# Side-chain substitutions in a minibinder against a DUF2271 protein

The target was a DUF2271 domain-containing protein from Colwelliaceae, possibly a single domain of it.

Target sequence: MKSALTFCITLLCGIIFMNNSSANTEALFAQKLFVQIELTPFLTKHQPPYFALWLSNDKKQHKALVVIREKVKWLRDLKKFWRDIARENRSESDAVTSATNINKKFNYSYEIEGIWQYISLEVVRENGSRELIYFPLSSKDACIQGKVEIVVLCAQLAIND

The site combined a surface of β-strands with a neighbouring helical region and several loops. The binder was a 94-residue minibinder.

Starting sequence: SLSLAEKYRRFERRARRLLRENPGRRLRIFVSVRPSPSSSSDDDDDDDSSFFGFPRGGAPFFAVRNIREAREFLRRVRKYPGIEAEAYAFVRRQ

Predicted structure:
């Protein structure tokens, strides 16, 4: 019984060493994903598009980041932070929103685990218009332009030190 | 876990290294902001009235122009104990 447990632990360690070949720091496996989304403006806020944002790899695995229109619960501290600090220091893209259009520019960051190769964004409006774009993830700043519902999708993986 | 000061020092070291290794290039700097882990429940947000808020599992980030602005942003964040922030540096695409 103790021998069987020891044998199993040894096998698991051996398997890890065979695949690992490197005792990487946690920083090499911990990734922060930065996504920038700009959607085509629409005239009324009560008919927003639905969208799904997900990651995939060449092993047919998927990880949903946003599946349908999601709302983020605003914690009291973050909401106040947004009013007091973030609006003063928001990105230049947020500052160009005109009063005559509802410009939908969003900056999302995600903590992700594992190795992912593609990011996909699908946008659907209630009138049936649909657009799906995707591209390979990398540590370099990469963007793809859409045609109808999506102006641009940009994504970049942070390499931790 | 690392303190905010140590996270900043790691960011600054990496940012300055990138500048040395890429002369003539500029940095792209993002500051990610999220609720502290001591925040309350992990409940879902069911309200359909909010569009393109910050999705569950995601967090907003802001672009700043340089290392000094990142430091100032993080310094101001300390006034909000329910919030965590971390800065990341990249070399700008040409």
């Amino acid at each position: 019984m103790k021998s069987a447990l020891t044998f199993c632990i040894t096998l698991l360690c051996g398997i890890i060493f065979m695949n690992n070949s490197s005792a990487n720091t946690e920083a090499l496996f911990a990734q922060k994903l930065f996504v920038q989304i700009e959607l085509t403006p629409f005239l009324t806020k009560h008919q927003p598009p639905y969208f799904a944002l997900w990651l995939s790899n060449d092993k047919k695995q998927h990880k949903a980041l946003v599946v349908i229109r999601e709302k983020v619960k605003w914690l009291r501290d973050l909401k106040k932070f947004w009013r007091d600090i973030a609006r003063e220091n928001r990105s230049e893209s947020d500052a160009v929103t005109s009063a005559t259009n509802i410009n939908k520019k969003f900056n999302y960051s995600y903590e992700i685990e594992g190795i992912w190769q593609y990011i996909s964004l699908e946008v659907v409006r209630e009138n049936g218009s649909r657009e799906l774009i995707y591209f390979p993830l990398s540590s370099k700043d990469a963007c793809i332009q859409g045609k109808v519902e999506i102006v641009v999708l940009c994504a970049q993986l942070a390499i931790n030190d | 876990s690392l303190s905010l000061a140590e996270k900043y020092r790691r960011f600054e070291r990496r940012a300055r290294r990138l500048l040395r290794e890429n002369p003539g290039r500029r940095l792209r700097i993002f500051v990610s902001v999220r609720p502290s882990p001591s925040s309350s429940s992990d409940d879902d947000d069911d309200d359909d009235s909010s569009f393109f808020g910050f999705p569950r599992g995601g967090a907003p980030f802001f672009a700043v122009r340089n290392i000094r602005e990142a430091r100032e942003f993080l310094r101001r964040v300390r006034k909000y104990p329910g919030i965590e922030a971390e800065a990341y540096a990249f070399v700008r695409r040409q």

At the outset, the binder's strands met target F34 and the N107–S109 stretch, its second helix faced target F81 and E88, and its first helix reached the target's terminal D161. All structures and binding effects described here were computed, not measured. Each round made substitutions in the best design so far, termed the baseline.

## Round 1

The substitutions R14→E, F61→L and Y88→L were predicted to weaken affinity greatly. The variant could not be placed reliably on the target. In the baseline, R14 in the first helix formed a salt bridge with target D161, F61 in the second strand nestled among target F34–Q36 and N107–S109, and Y88 in the third strand lay against target K32, F34 and A158. Charge repulsion and the loss of aromatic surface were both plausible causes.

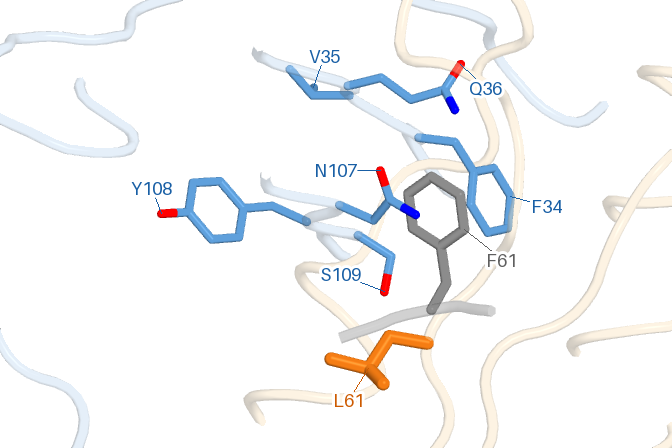
Binder F61→L on the earlier pose near target F34–Q36 and N107–S109, with the old side chain gray, the new one orange and target residues blue. Only one of the repeated predictions is pictured each time, with dashes for its possible hydrogen bonds; some don't hold up in repeat predictions, and the text doesn't count them.

## Round 2

The P55→N, P60→G variant was expected to bind far more weakly than the baseline, and no dependable complex emerged. Binder loop residue P55 had rested on target V66, while P60 in the second strand had only grazed target N107 and S109. Proline restricts the backbone, so the more flexible replacements may have loosened the segment leading into binder F61.

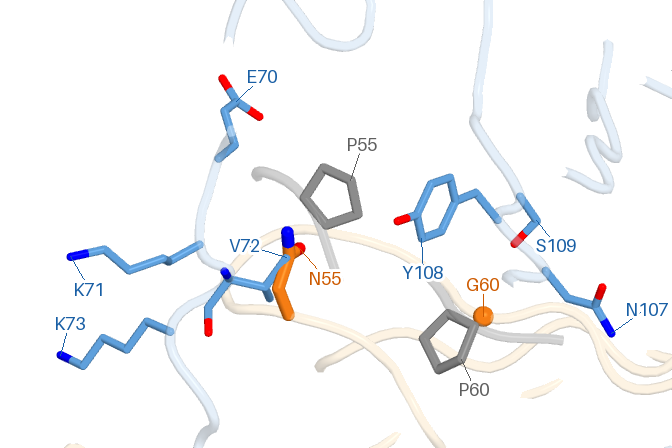
Binder P55→N and P60→G on the earlier pose, with target E70–K73 and N107–S109.

## Round 3

For R17→I, S49→M and F62→S, the direction of predicted binding was steeply downward, and the binding mode became uncertain. R17 in the first helix had paired with target D161, loop residue S49 had brushed target K71, and F62 in the second strand had contacted target F81 and W82. Isoleucine cannot form a salt bridge and serine offers little surface to aromatic partners, so either could have contributed.

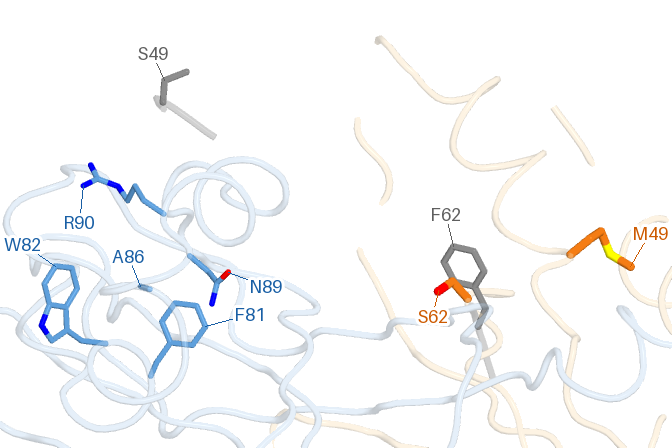
Binder F62→S and S49→M, with target F81, W82, A86, N89 and R90.

## Round 4

The A59→G, Y88→M variant was predicted to lose much of its affinity and had no well-defined position on the target. A59 in the second strand had hydrogen-bonded through its backbone to target S109, which glycine could in principle also do. Methionine removed the ring that had lain against target K32, F34 and A158, but this round could not separate the two effects.

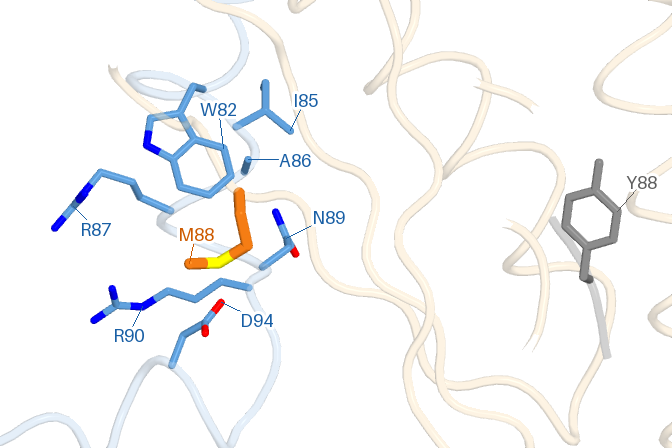
Binder Y88→M on the earlier pose, with target W82, I85–R87, N89, R90 and D94.

## Round 5

Together, R10→K, Y88→W and R93→M weakened predicted affinity. Binder K10 remained marginal to target D161, and W88 kept the tyrosine's partners, but loop residue M93 lost the arginine's hydrogen bond to the backbone of target D141. The binder also shifted, breaking the bond from its S32 to target S109 and the packing of its Y80 against target K80 and F81. Binder E86 gained a salt bridge with target K32 but approached the like-charged E111. The bulkier ring or the lost D141 anchor may have caused the shift.

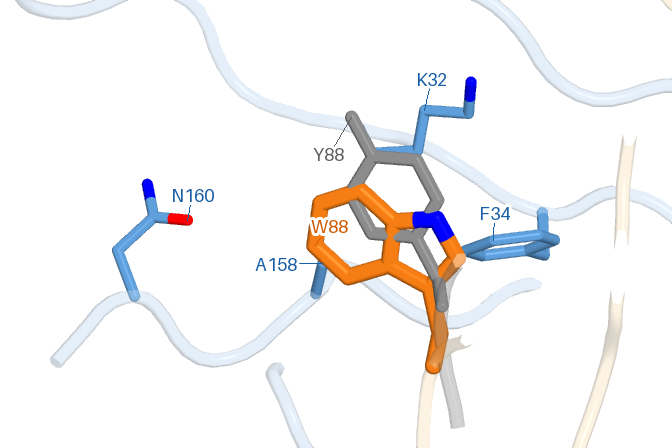
Binder Y88→W, with target K32, F34, A158 and N160.

## Round 6

With D47→P and F61→V, the design was expected to bind much more weakly, and its placement was unreliable. Binder loop residue D47 had made no lasting contact, whereas F61 had sat among the target's strands. Valine was probably too short to fill that space, although an effect of proline on the loop could not be excluded.

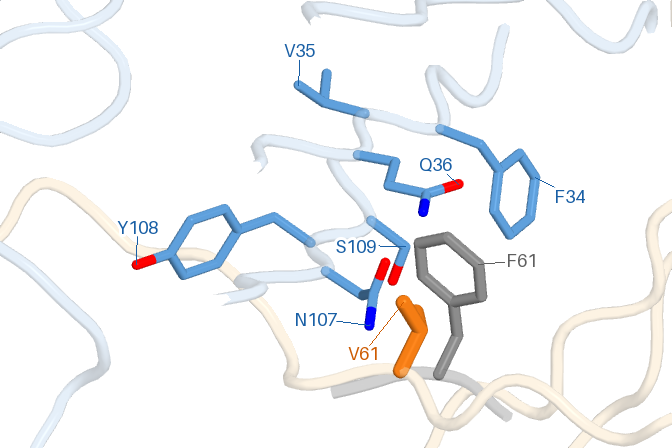
Binder F61→V, with target F34–Q36 and N107–S109.

## Round 7

For the loop substitutions F51→L and R56→P, predicted binding moved in neither direction, and the baseline was kept. The binder shifted, and L51 lost the phenylalanine's contacts with target F42 and P49. Position 56 had no persistent partner before or after. Those F51 contacts therefore appeared dispensable.

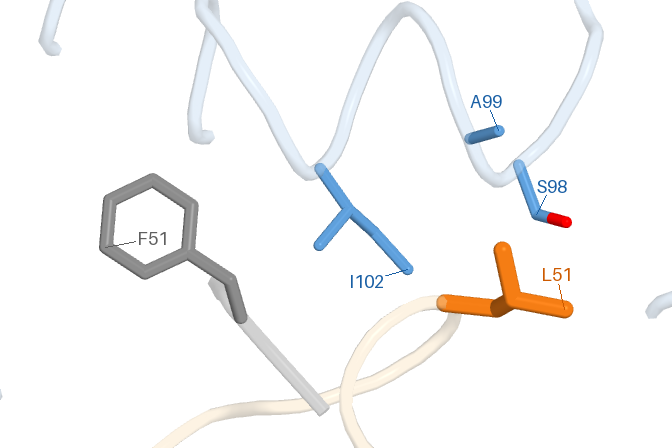
Binder F51→L, with the old binder laid onto the new pose, and target S98, A99 and I102.

## Round 8

The R14→Y, R76→K variant was predicted to lose affinity. Binder Y14 only skimmed target I159–D161, giving up the salt bridge with D161. In the second helix, K76 preserved the salt bridge with target E88 but not the arginine's packing against it. Binder Y88 gained contact with target N160, which apparently did not compensate. Arginine seemed the better partner for at least one of these acidic residues.

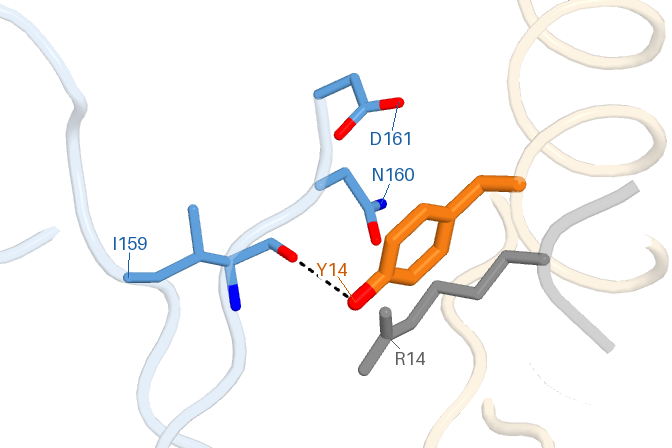
Binder R14→Y, with target I159, N160 and D161.

## Round 9

The combination R56→G, Y88→F and F90→L lowered computed affinity and gave no trustworthy complex. Binder R56 had lacked a steady partner, while Y88 and F90 in the third strand had shared target F34 and A158. Added loop flexibility, loss of the tyrosine hydroxyl and the smaller side chain at position 90 could not be told apart as causes.

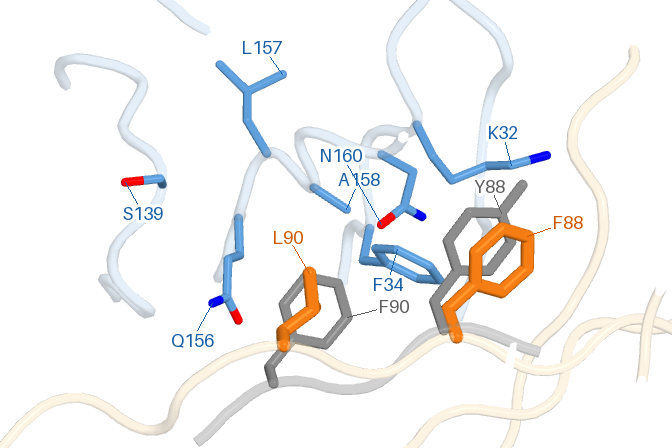
Binder F90→L and Y88→F, with target K32, F34, S139, Q156–A158 and N160.

## Round 10

The A59→G, P60→V variant was expected to bind far more tightly, and it became the baseline. Binder G59 kept the backbone pairing with target S109, and V60 made its own backbone hydrogen bond to S109 as one from position 59 disappeared. Unlike proline, valine has an amide hydrogen and favors β-structure, so it may have improved the strand pairing. Elsewhere, binder F51 reached target W74 and binder F54 reached target L78 and F81, while binder F62 lost target W82, and binder F73 and V77 lost target F81. A59→G had also featured in round 4, suggesting that it was tolerable given suitable accompanying changes.

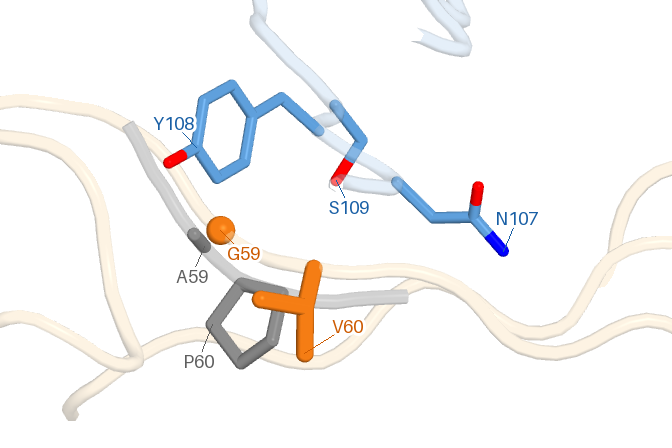
Binder P60→V and A59→G, with target N107, Y108 and S109.

## Round 11

For R28→N, S49→A and F90→L, the direction of predicted binding was upward, and all three were carried forward. In the first strand, N28 exchanged a salt bridge with target D141 for hydrogen bonds to D141 and Q156. L90 retained contact with target F34, Q156 and A158, and A49 had no regular partner. Backbone hydrogen bonds appeared from binder V91 to target Q156 and from binder R93 to target D141, perhaps because shorter side chains let this edge settle closer. The gain came despite binder R10, F52 and Y88 losing their interactions with target D161, F106 and A158, respectively.

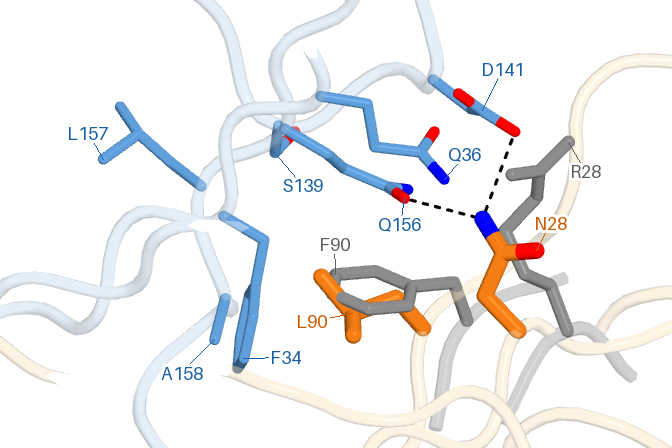
Binder F90→L and R28→N, with target F34, Q36, S139, D141 and Q156–A158.

## Round 12

The loop substitutions A49→S and R56→S left predicted affinity about the same and were not retained. Binder S49 lightly touched target W74, and S56 stayed at the fringe of target L65 and Y110, as the arginine had. Neither side chain appeared to contribute much.

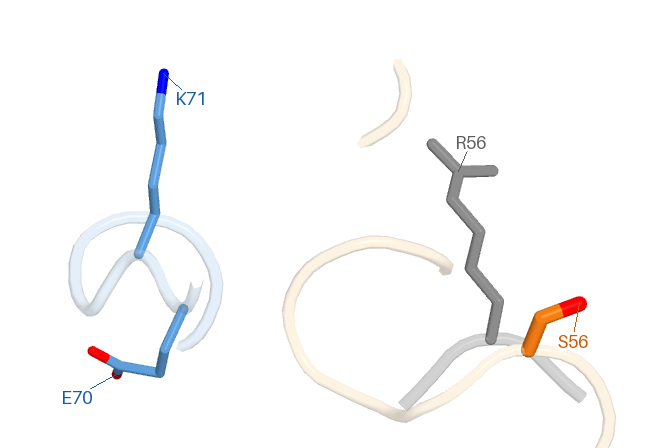
Binder R56→S, with target E70 and K71.

## Round 13

The R10→H, L90→F, V91→I variant was expected to bind far more weakly than the baseline. Binder H10 lost a marginal contact with target D161. F90 kept the leucine's partners, but the hydrogen bonds from binder positions 28, 91 and 93 to target D141 and Q156 disappeared. Binder Y88 regained target A158, while binder E86 neared the like-charged target E111. This largely reversed round 11 and suggested that extra bulk at positions 90 and 91 held the polar groups apart.

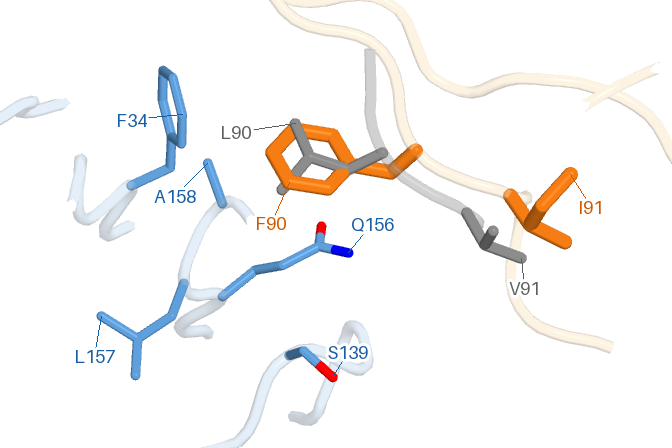
Binder L90→F and V91→I, with target F34, S139 and Q156–A158.

## Round 14

With D47→Q, G59→Q and V60→Q, predicted binding fell sharply, and no credible binding mode remained. Binder D47 had been without a stable contact, but G59 and V60 had both hydrogen-bonded to target S109. Long polar side chains may have crowded that close backbone pairing.

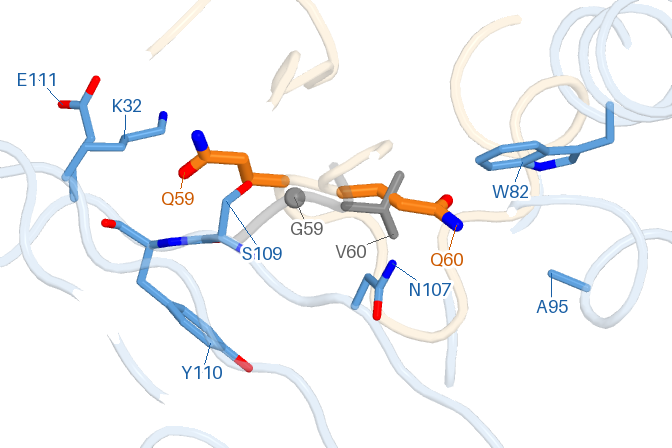
Binder V60→Q and G59→Q on the earlier pose, with target residues including N107 and S109–E111.

## Round 15

The F51→Y, F61→V, A63→P variant was predicted to suffer a large loss of affinity and could not be positioned with confidence. Binder F51 had contacted target W74, A63 had grazed target N89, and F61 had combined its side-chain packing with a backbone hydrogen bond to target N107. Loss of the F61 ring was again a likely cause, although proline could also have distorted the second strand.

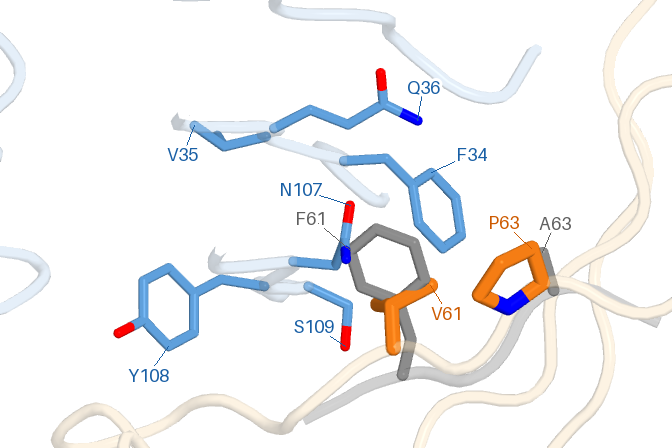
Binder F61→V and A63→P, with target F34–Q36 and N107–S109.

## The best design and what the target favored

The best design came from round 11 and carried R28→N, S49→A, A59→G, P60→V and F90→L. It was predicted to bind far more tightly than the starting design, with a confidently modelled interface.

Final sequence: SLSLAEKYRRFERRARRLLRENPGRRLNIFVSVRPSPSSSSDDDDDDDASFFGFPRGGGVFFAVRNIREAREFLRRVRKYPGIEAEAYALVRRQ

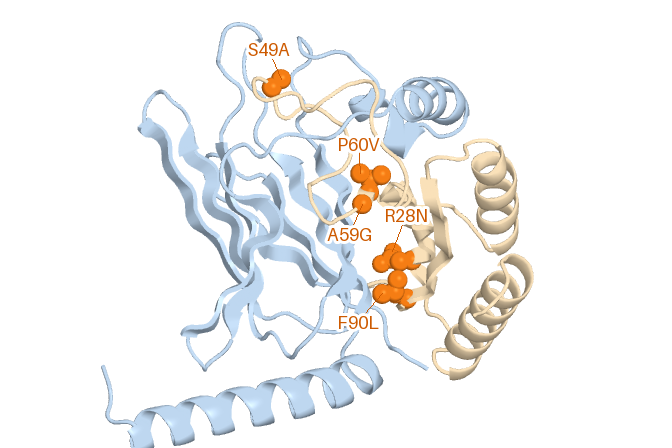
The final complex, with the target pale blue, the binder pale orange and side chains that differ from the start as orange spheres.

The predictions favored a binder strand paired with target N107–S109, with compact G59, strand-forming V60 and aromatic F61. Near target D141 and Q156, they favored a short polar residue at binder position 28 together with a mid-sized aliphatic one at 90. Binder F30 and Y88 covered target F34, and hydrophobic F62, F73, V77, Y80 and I83 surrounded target F81, although most of these were never varied. Arginines at binder positions 14, 17 and 76 matched the acidic target residues D161 and E88.

The predictions disfavored every variant that shrank F61 or F62, replaced Y88 or those arginines, put glutamines at 59 and 60, or added bulk at 90 and 91. Loop positions 49, 51 and 56 tolerated some change. Because substitutions always came in groups, each single-position preference remained an inference.